Side-chain replacements in a nanobody directed against an Acinetobacter acylphosphatase

This site on acylphosphatase, from an unclassified Acinetobacter, poses a problem of mixed chemistry. Along a helix and a neighbouring strand, charged and polar side chains lie among aliphatic and aromatic ones, so a binder must cover nonpolar surface while compensating the polar groups that it shields from water. All structures were computed, and every effect on binding should be read as a prediction from those models rather than a measurement.

Target sequence: MRYLKLTIQGLVQGVGFRRWFMEQALKLHLTGYVKNMDNGDVEAIIVGTYQDVNDMIKLAMAGPHNSKVKQIFYEDLIDIKERDFDNFQIRQ

Starting nanobody sequence: EVQLAESGGGLVEPGGSLRLSCAASGRTSGIFAMGWGRQAPGKQRELVATIMRSGRTRYVDSVKGRFTISRDNAKNTVYLQMNSLKPEDTAVYYCNALLRTSKRGFEDSWGQGTQVTVSS

A model of the two together, with the target as the first chain:
Amino acid sequence: MRYLKLTIQGLVQGVGFRRWFMEQALKLHLTGYVKNMDNGDVEAIIVGTYQDVNDMIKLAMAGPHNSKVKQIFYEDLIDIKERDFDNFQIRQ
Amino acid sequence: EVQLAESGGGLVEPGGSLRLSCAASGRTSGIFAMGWGRQAPGKQRELVATIMRSGRTRYVDSVKGRFTISRDNAKNTVYLQMNSLKPEDTAVYYCNALLRTSKRGFEDSWGQGTQVTVSS
């Protein structure tokens, strides 16, 4: 299992990005969340197999029709003792 | 920096086949995934097929079962075999590479495109 924090930069707010992200994550059996950040970025936590997490990164770079993702930064959260996520949510 | 060179486009009748090639050169060791996108006139570019470093492939529903992505690791080349082509497949097809730019970053690179026209 891999725990990733993603910071997604570009034209990614107000374009249906979070709902689209959640739909893809659910199809890949990922848990975690996606939310808008005050600075215009989107933050996501994704938890799943290495293969599914890597697939989600590639999907997120493409994004939904009206978005334009410039770049994605990631951080492995292996050293963080957080509770397991049991679903995938859009957070405010 | 990675450079992507597409070839194999052309004019084909409905029901026909084409095979696209994309050769990657430059700093190819950073390639995380490759794929093909297409852009029809007046539409946004859409990613239609991807292949991960692991070999895992994904397709959009509109091409699933008709298109096959594959790669030749020795040549840093990916292929898109397009069968049962339809007029709605008409587009400029772009090769795509997702590059790992650092331990913490990813960026896209896109080729110049090759025209595929499906018409009677």

Numbering is sequential along each chain, not by an antibody scheme. Residues belong to the binder unless assigned to the target. Each trial was built on, and compared with, the best design so far.

Trial 1. Relative to the starting design, the binder carrying p.Arg58Ile showed a gain in predicted affinity. In CDR2, Arg58 had rested against target Asp55, whereas isoleucine lay against target Lys58 and Leu59; Ala33 lost its contact with that lysine. A branched hydrocarbon plausibly suited the leucine and the lysine's aliphatic stem. The replacement was carried forward.

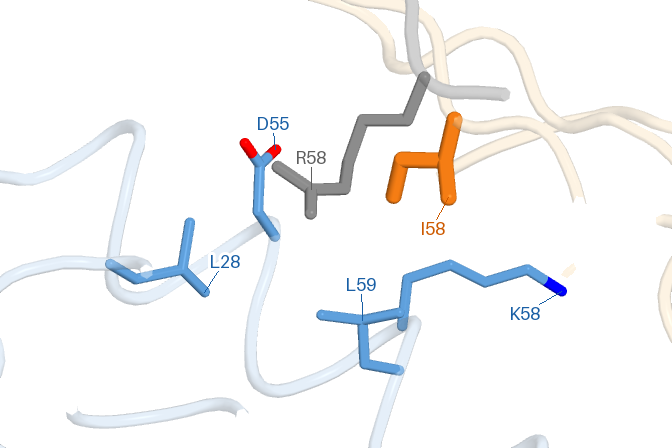
Replacement p.Arg58Ile beside target Asp55, Lys58 and Leu59, with the old side chain gray, the new one orange and target residues blue. Only one of the repeated predictions is pictured each time, with dashes for its possible hydrogen bonds; the text counts only contacts that most of the models share.

Trial 2. When p.Thr50Ser was introduced, the models gave tighter binding. Both residues at this CDR2 position touched target Lys58, so the contacts alone did not explain the gain. Removing a methyl group may have eased crowding around the lysine. Ser50 was kept.

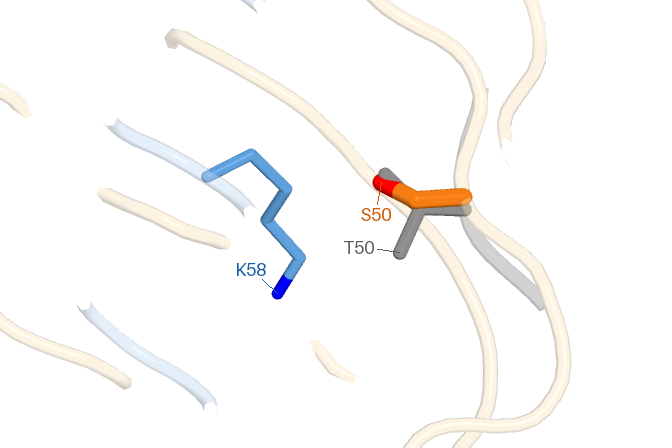
Replacement p.Thr50Ser beside target Lys58.

Trial 3. Carrying p.Phe32Leu, the nanobody was predicted to be a much weaker binder than the best design so far. Phe32, in CDR1, had covered target Asn54 and Ile57, but leucine made no lasting contact, perhaps lacking the ring's reach. New contacts elsewhere, including a salt bridge from Asp108 to target Lys58, did not compensate. Phe32 stayed.

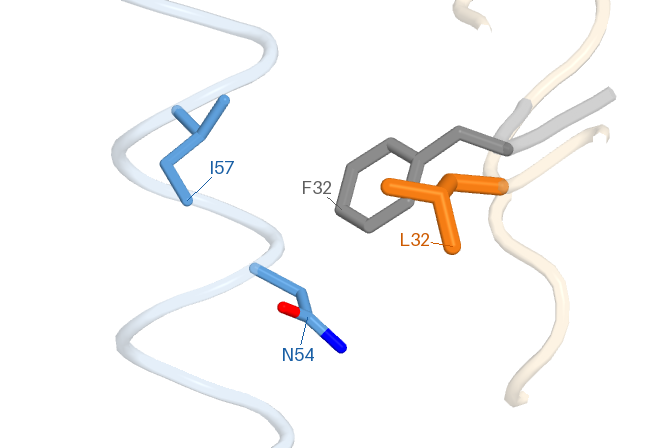
Replacement p.Phe32Leu beside target Asn54 and Ile57.

Trial 4. Compared with the best design so far, the binder carrying p.Ser50Ile showed a large loss of predicted affinity. Serine had sat against target Lys58; with isoleucine, the complex could not be modelled reliably. The order of serine, threonine and isoleucine suggested little room here, and Ser50 remained.

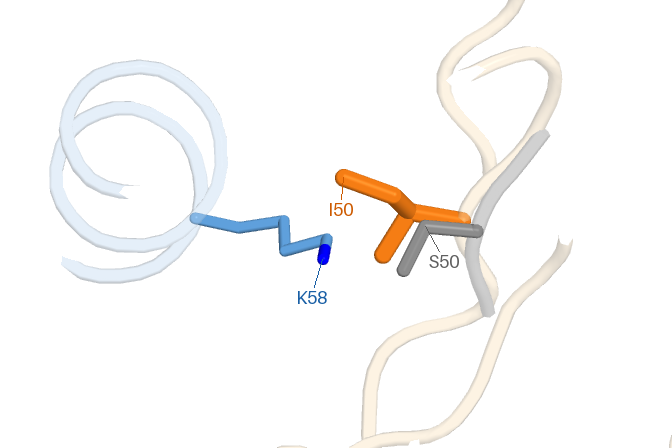
Replacement p.Ser50Ile, laid onto the earlier design's pose, beside target Lys58.

Trial 5. Introducing p.Met52Gln led to looser computed binding. Met52, in CDR2, had lain across target Asn54 and Lys58. Glutamine instead formed a hydrogen bond to target Asp55, and Arg100 gained one to target Tyr74. These exposed bonds, competing with water, apparently did not repay the lost packing, and methionine was retained.

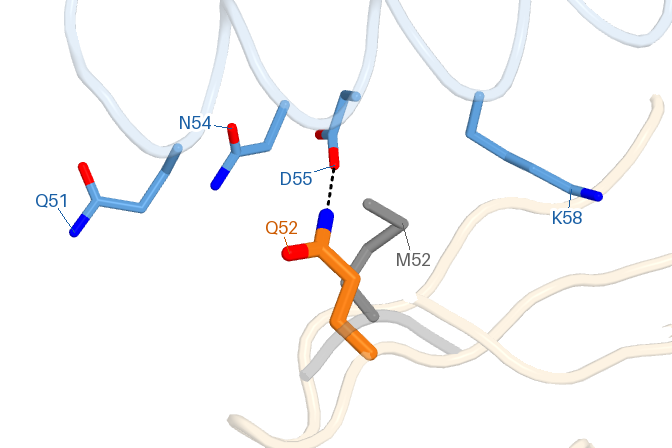
Replacement p.Met52Gln beside target Asn54, Asp55 and Lys58.

Trial 6. With p.Leu98Asp, the nanobody was expected to bind far more weakly. Leu98, in CDR3, had bridged target Lys58 and Met61. Aspartate still touched the lysine and formed a salt bridge with it, but lost the methionine, while Phe32 and Met52 parted from target Asn54. Although Phe106 and Asp108 gained contacts, an ion pair seemed a poor substitute for nonpolar cover. Leu98 stayed.

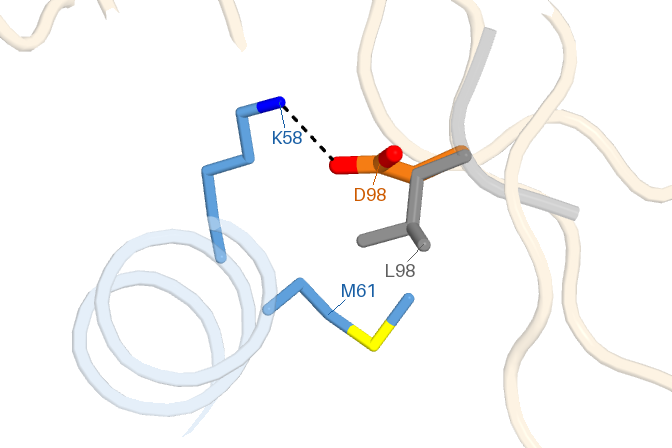
Replacement p.Leu98Asp beside target Lys58 and Met61.

Trial 7. Against the best design so far, the binder carrying p.Arg104Asn + p.Gly105Tyr showed a gain in predicted affinity. In CDR3, Asn104 preserved the arginine's packing and main-chain hydrogen bond with target Tyr74. Gly105 had only grazed the strand, whereas tyrosine lay against target Gln71 and Phe73; Arg100 also settled against target Tyr74. The added aromatic surface offered a plausible explanation, but neither replacement was tested alone. Both were carried forward.

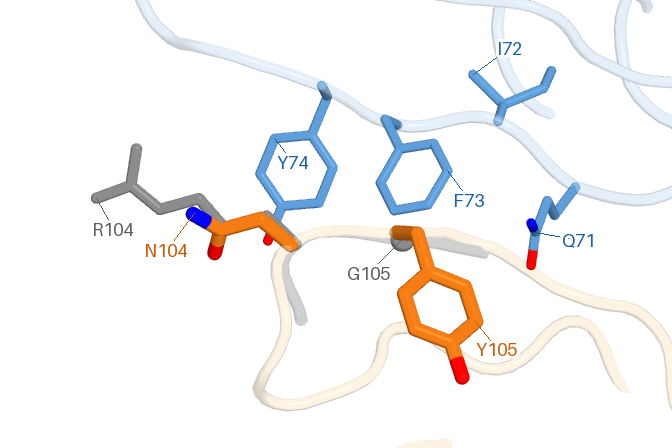
Replacements p.Arg104Asn + p.Gly105Tyr beside target Gln71, Ile72, Phe73 and Tyr74.

Trial 8. When p.Met52Trp + p.Asp108Gly was introduced, predicted binding became much looser. Met52 had contacted target Asn54 and Lys58, while Asp108, in CDR3, had only brushed target Lys58 and Met61. No dependable complex emerged. The indole may have been too bulky, or glycine may have loosened the loop, and neither was kept.

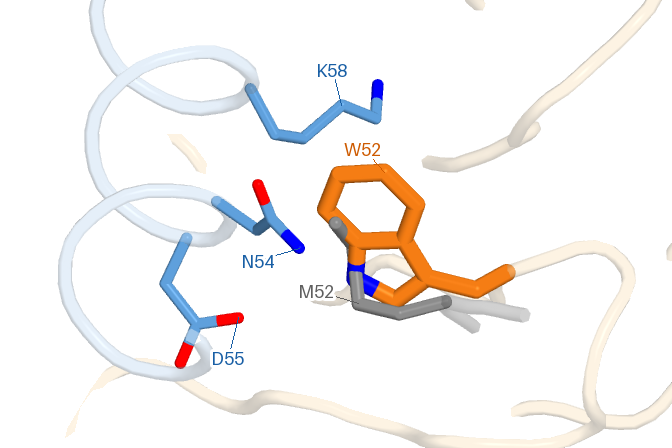
Replacement p.Met52Trp beside target Asn54, Asp55 and Lys58.

Trial 9. Carrying p.Leu98Glu + p.Lys103Trp, the nanobody was a far weaker binder by prediction. Leu98 had packed against target Lys58 and Met61, Lys103 in CDR3 had scarcely reached target Phe73, and the variant's placement was uncertain. A carboxylate at position 98 again accompanied a loss, although tryptophan could have contributed. The pair was discarded.

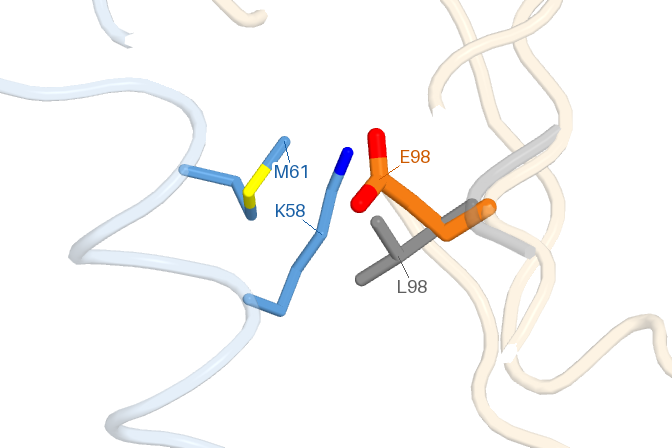
Replacement p.Leu98Glu, laid onto the earlier design's pose, beside target Lys58 and Met61.

Trial 10. Relative to the best design so far, the binder carrying p.Phe32Tyr showed a steep fall in predicted affinity. Tyrosine kept contact with target Asn54 and added a hydrogen bond to it, but no longer touched target Ile57. The hydroxyl may have drawn the ring away from this nonpolar neighbour. Phe32 was retained.

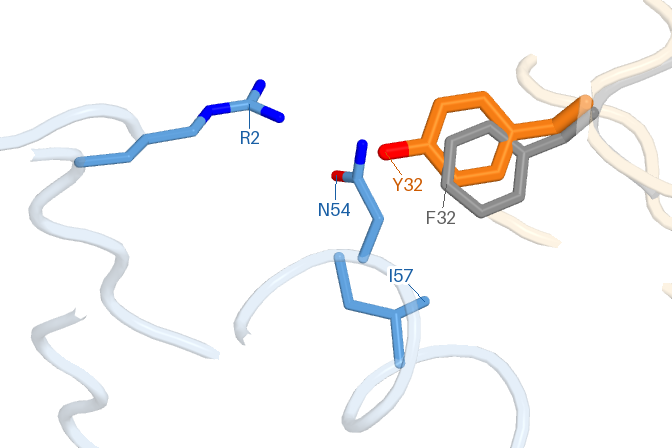
Replacement p.Phe32Tyr beside target Arg2, Asn54 and Ile57.

Trial 11. Introducing p.Tyr105Asp gave much looser modelled binding. Tyr105 had covered target Gln71 and Phe73, and the aspartate variant found no trustworthy binding position. A short, charged side chain would cover the phenyl ring poorly and be costly to strip of water. Tyr105 stayed.

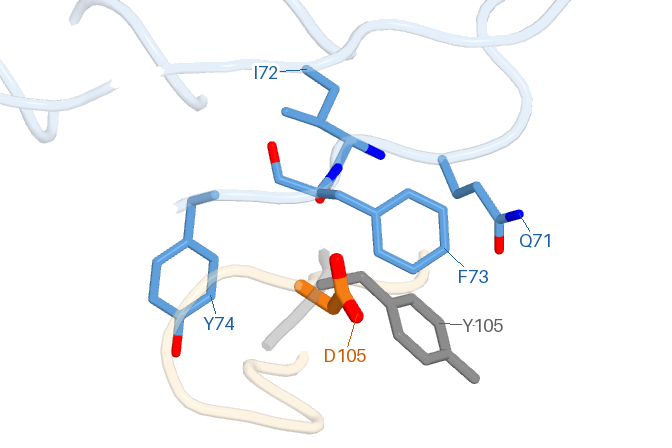
Replacement p.Tyr105Asp, laid onto the earlier design's pose, beside target Gln71 and Phe73.

Trial 12. With p.Arg56Leu, the nanobody was predicted to be a much weaker binder. Arg56, in CDR2, had touched target Gln51 and formed salt bridges with target Asp52 and Asp55. The leucine variant could not be placed with confidence, probably because these clustered carboxylates had lost their countercharge. Arginine remained.

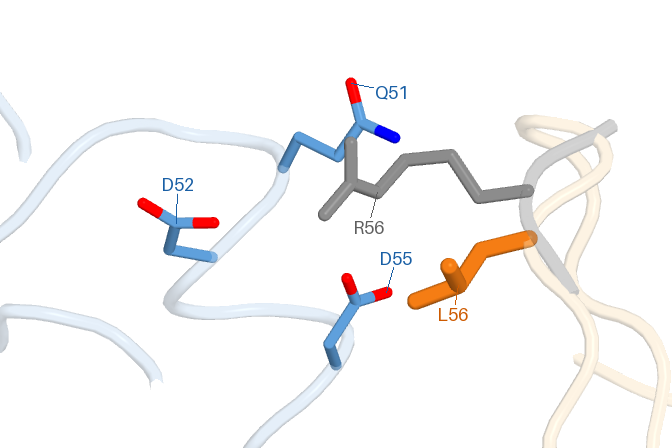
Replacement p.Arg56Leu beside target Gln51, Asp52 and Asp55.

Trial 13. Compared with the best design so far, the binder carrying p.Phe32Ile + p.Thr101Ile showed a large loss of predicted affinity. Phe32 had lain on target Asn54 and Ile57, with Thr101 of CDR3 at the fringe of target Tyr74; the variant's orientation was unresolved. The result resembled that with leucine at position 32, though the two effects could not be separated. Neither replacement was adopted.

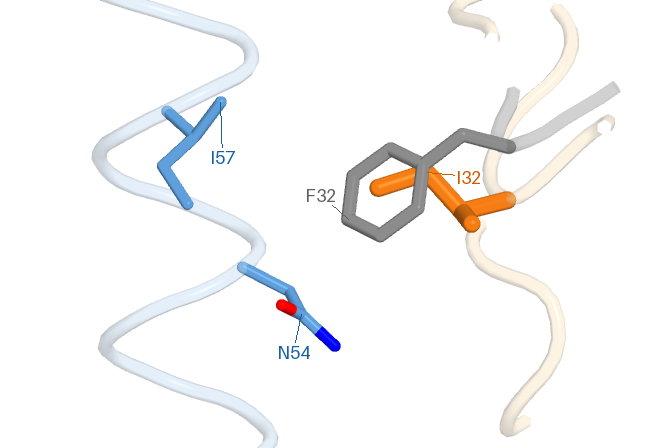
Replacement p.Phe32Ile beside target Asn54 and Ile57.

Trial 14. When p.Ile58Lys was introduced, the models gave far looser binding. Ile58 had by now contacted target Asp55, Lys58 and Leu59. Lysine touched only the aspartate, much as the original arginine had, and Ala33 regained its contact with target Lys58. Despite the nearby acid, this position appeared to prefer hydrocarbon to positive charge. Ile58 was kept.

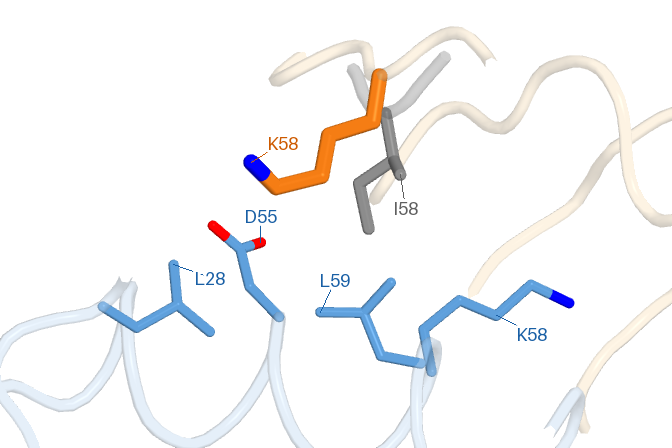
Replacement p.Ile58Lys beside target Asp55, Lys58 and Leu59.

Trial 15. Carrying p.Leu98Gln + p.Thr101Ser, the nanobody was expected to bind much more weakly. Leu98 had contacted target Lys58 and Met61, and Thr101 had hardly met target Tyr74; no reliable arrangement was obtained afterwards. Even uncharged polarity may have been unsuitable at position 98, although serine's share was unknown. Both were dropped.

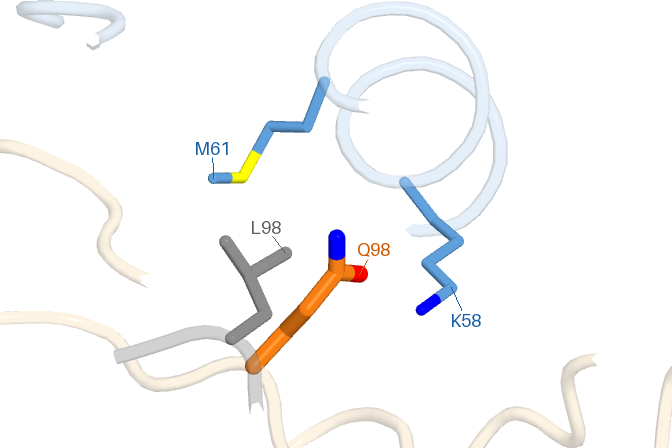
Replacement p.Leu98Gln beside target Lys58 and Met61.

Trial 16. Against the best design so far, the binder carrying p.Phe106Asn showed a sharp drop in predicted affinity. Phe106, in CDR3, had packed against target Ile57 and Tyr74 while its main chain hydrogen-bonded to that of target Ile72. The asparagine variant had no well-defined position on the target. A small amide presumably could not replace a ring linking helix and strand. Phe106 stayed.

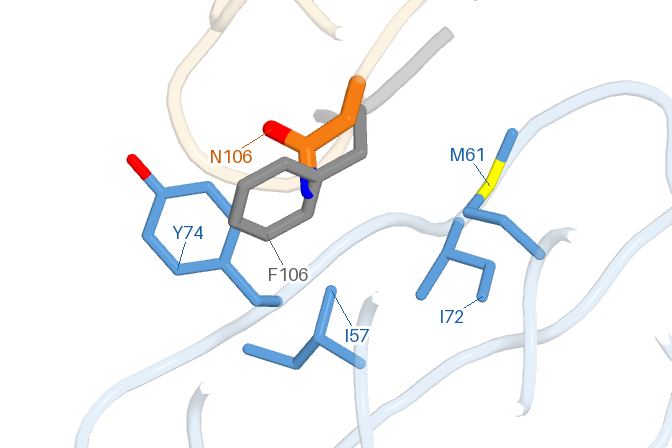
Replacement p.Phe106Asn, laid onto the earlier design's pose, beside target Ile57, Ile72 and Tyr74.

Trial 17. Introducing p.Arg100His produced much looser computed binding. Arg100, in CDR3, had rested on target Tyr74, close to the like charge of target Arg2. Histidine removed that pairing, kept the tyrosine contact and added a hydrogen bond to it, so the contacts did not account for the loss. Arg100 was retained.

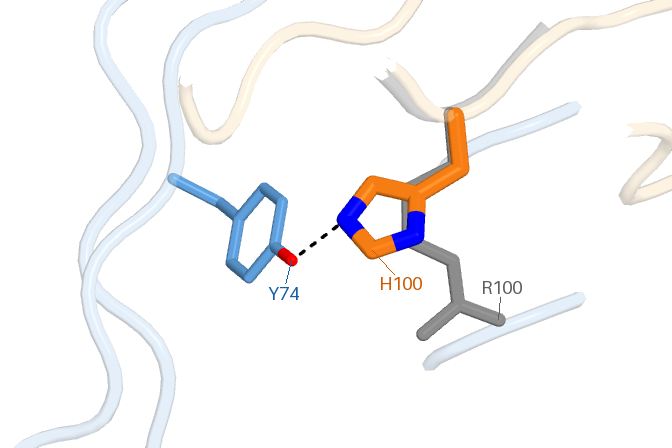
Replacement p.Arg100His beside target Tyr74.

Trial 18. With p.Ile58Val, the nanobody was predicted to be a far weaker binder. Isoleucine had packed against target Asp55, Lys58 and Leu59, whereas valine only skimmed the aspartate and leucine. Nonpolar character apparently did not suffice without the reach of the extra carbon. Ile58 remained.

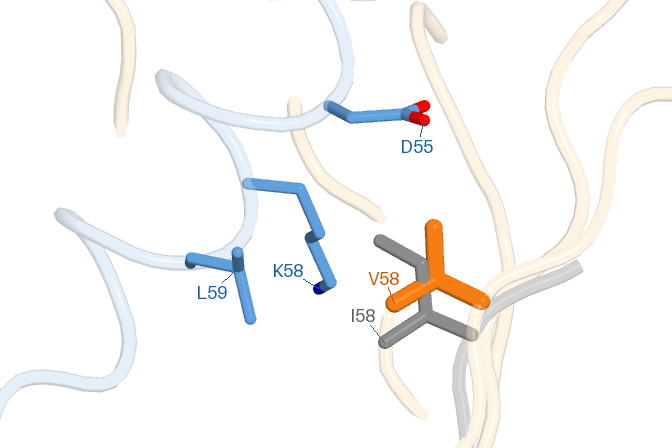
Replacement p.Ile58Val beside target Asp55, Lys58 and Leu59.

Trial 19. Relative to the best design so far, the binder carrying p.Phe32Trp + p.Phe106Met showed a large loss of predicted affinity. Trp32 still touched target Asn54, Met106 kept the packing on target Tyr74 and the main-chain bond to target Ile72, and Arg56 gained a hydrogen bond to target Gln51. However, both positions lost target Ile57, a possible cause that could not be assigned to either alone. Both phenylalanines stayed.

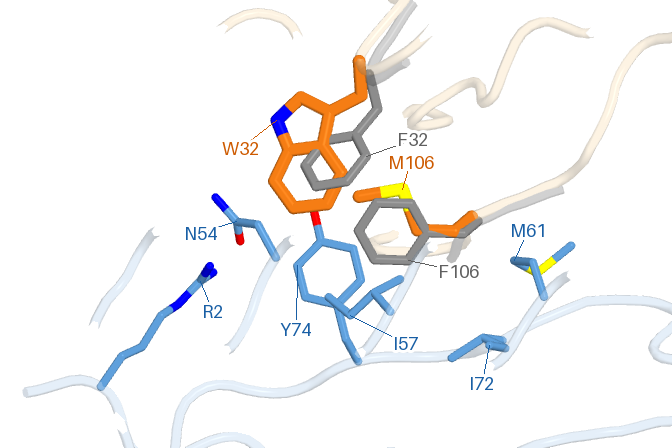
Replacements p.Phe32Trp + p.Phe106Met beside target Asn54, Ile57, Ile72 and Tyr74.

The best design overall came from trial 7 and carried p.Thr50Ser + p.Arg58Ile + p.Arg104Asn + p.Gly105Tyr. Its interface was modelled with confidence, and it was predicted to bind far better than the starting nanobody.

Final sequence: EVQLAESGGGLVEPGGSLRLSCAASGRTSGIFAMGWGRQAPGKQRELVASIMRSGRTIYVDSVKGRFTISRDNAKNTVYLQMNSLKPEDTAVYYCNALLRTSKNYFEDSWGQGTQVTVSS

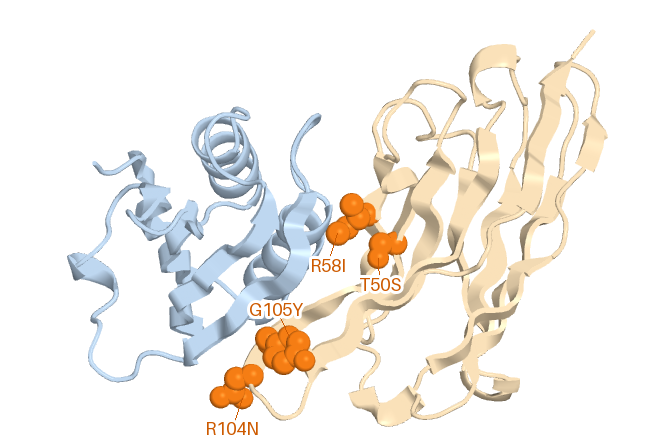
The final complex, with the target pale blue, the binder pale orange and side chains differing from the start as orange spheres.

Along the target's helix, the predictions favored closely fitted nonpolar side chains: Phe32 and Phe106 on target Ile57, Met52 across target Asn54 and Lys58, Leu98 on target Lys58 and Met61, and Ile58 reaching target Leu59. They also favored a small serine at position 50 and the positive charge of Arg56 facing target Asp52 and Asp55. On the strand, they favored a CDR3 with main-chain bonds from positions 104 and 106, Tyr105 over target Gln71 and Phe73, and arginine rather than histidine at position 100. Gln44, Leu47 and Asn96 also made contact but were never varied. By these predictions, the changes to avoid were added bulk at position 50, a shorter or basic side chain at 58, loss of the charge at 56 or of the rings at 32, 105 and 106, and any trade of fitted nonpolar packing for a new hydrogen bond or salt bridge.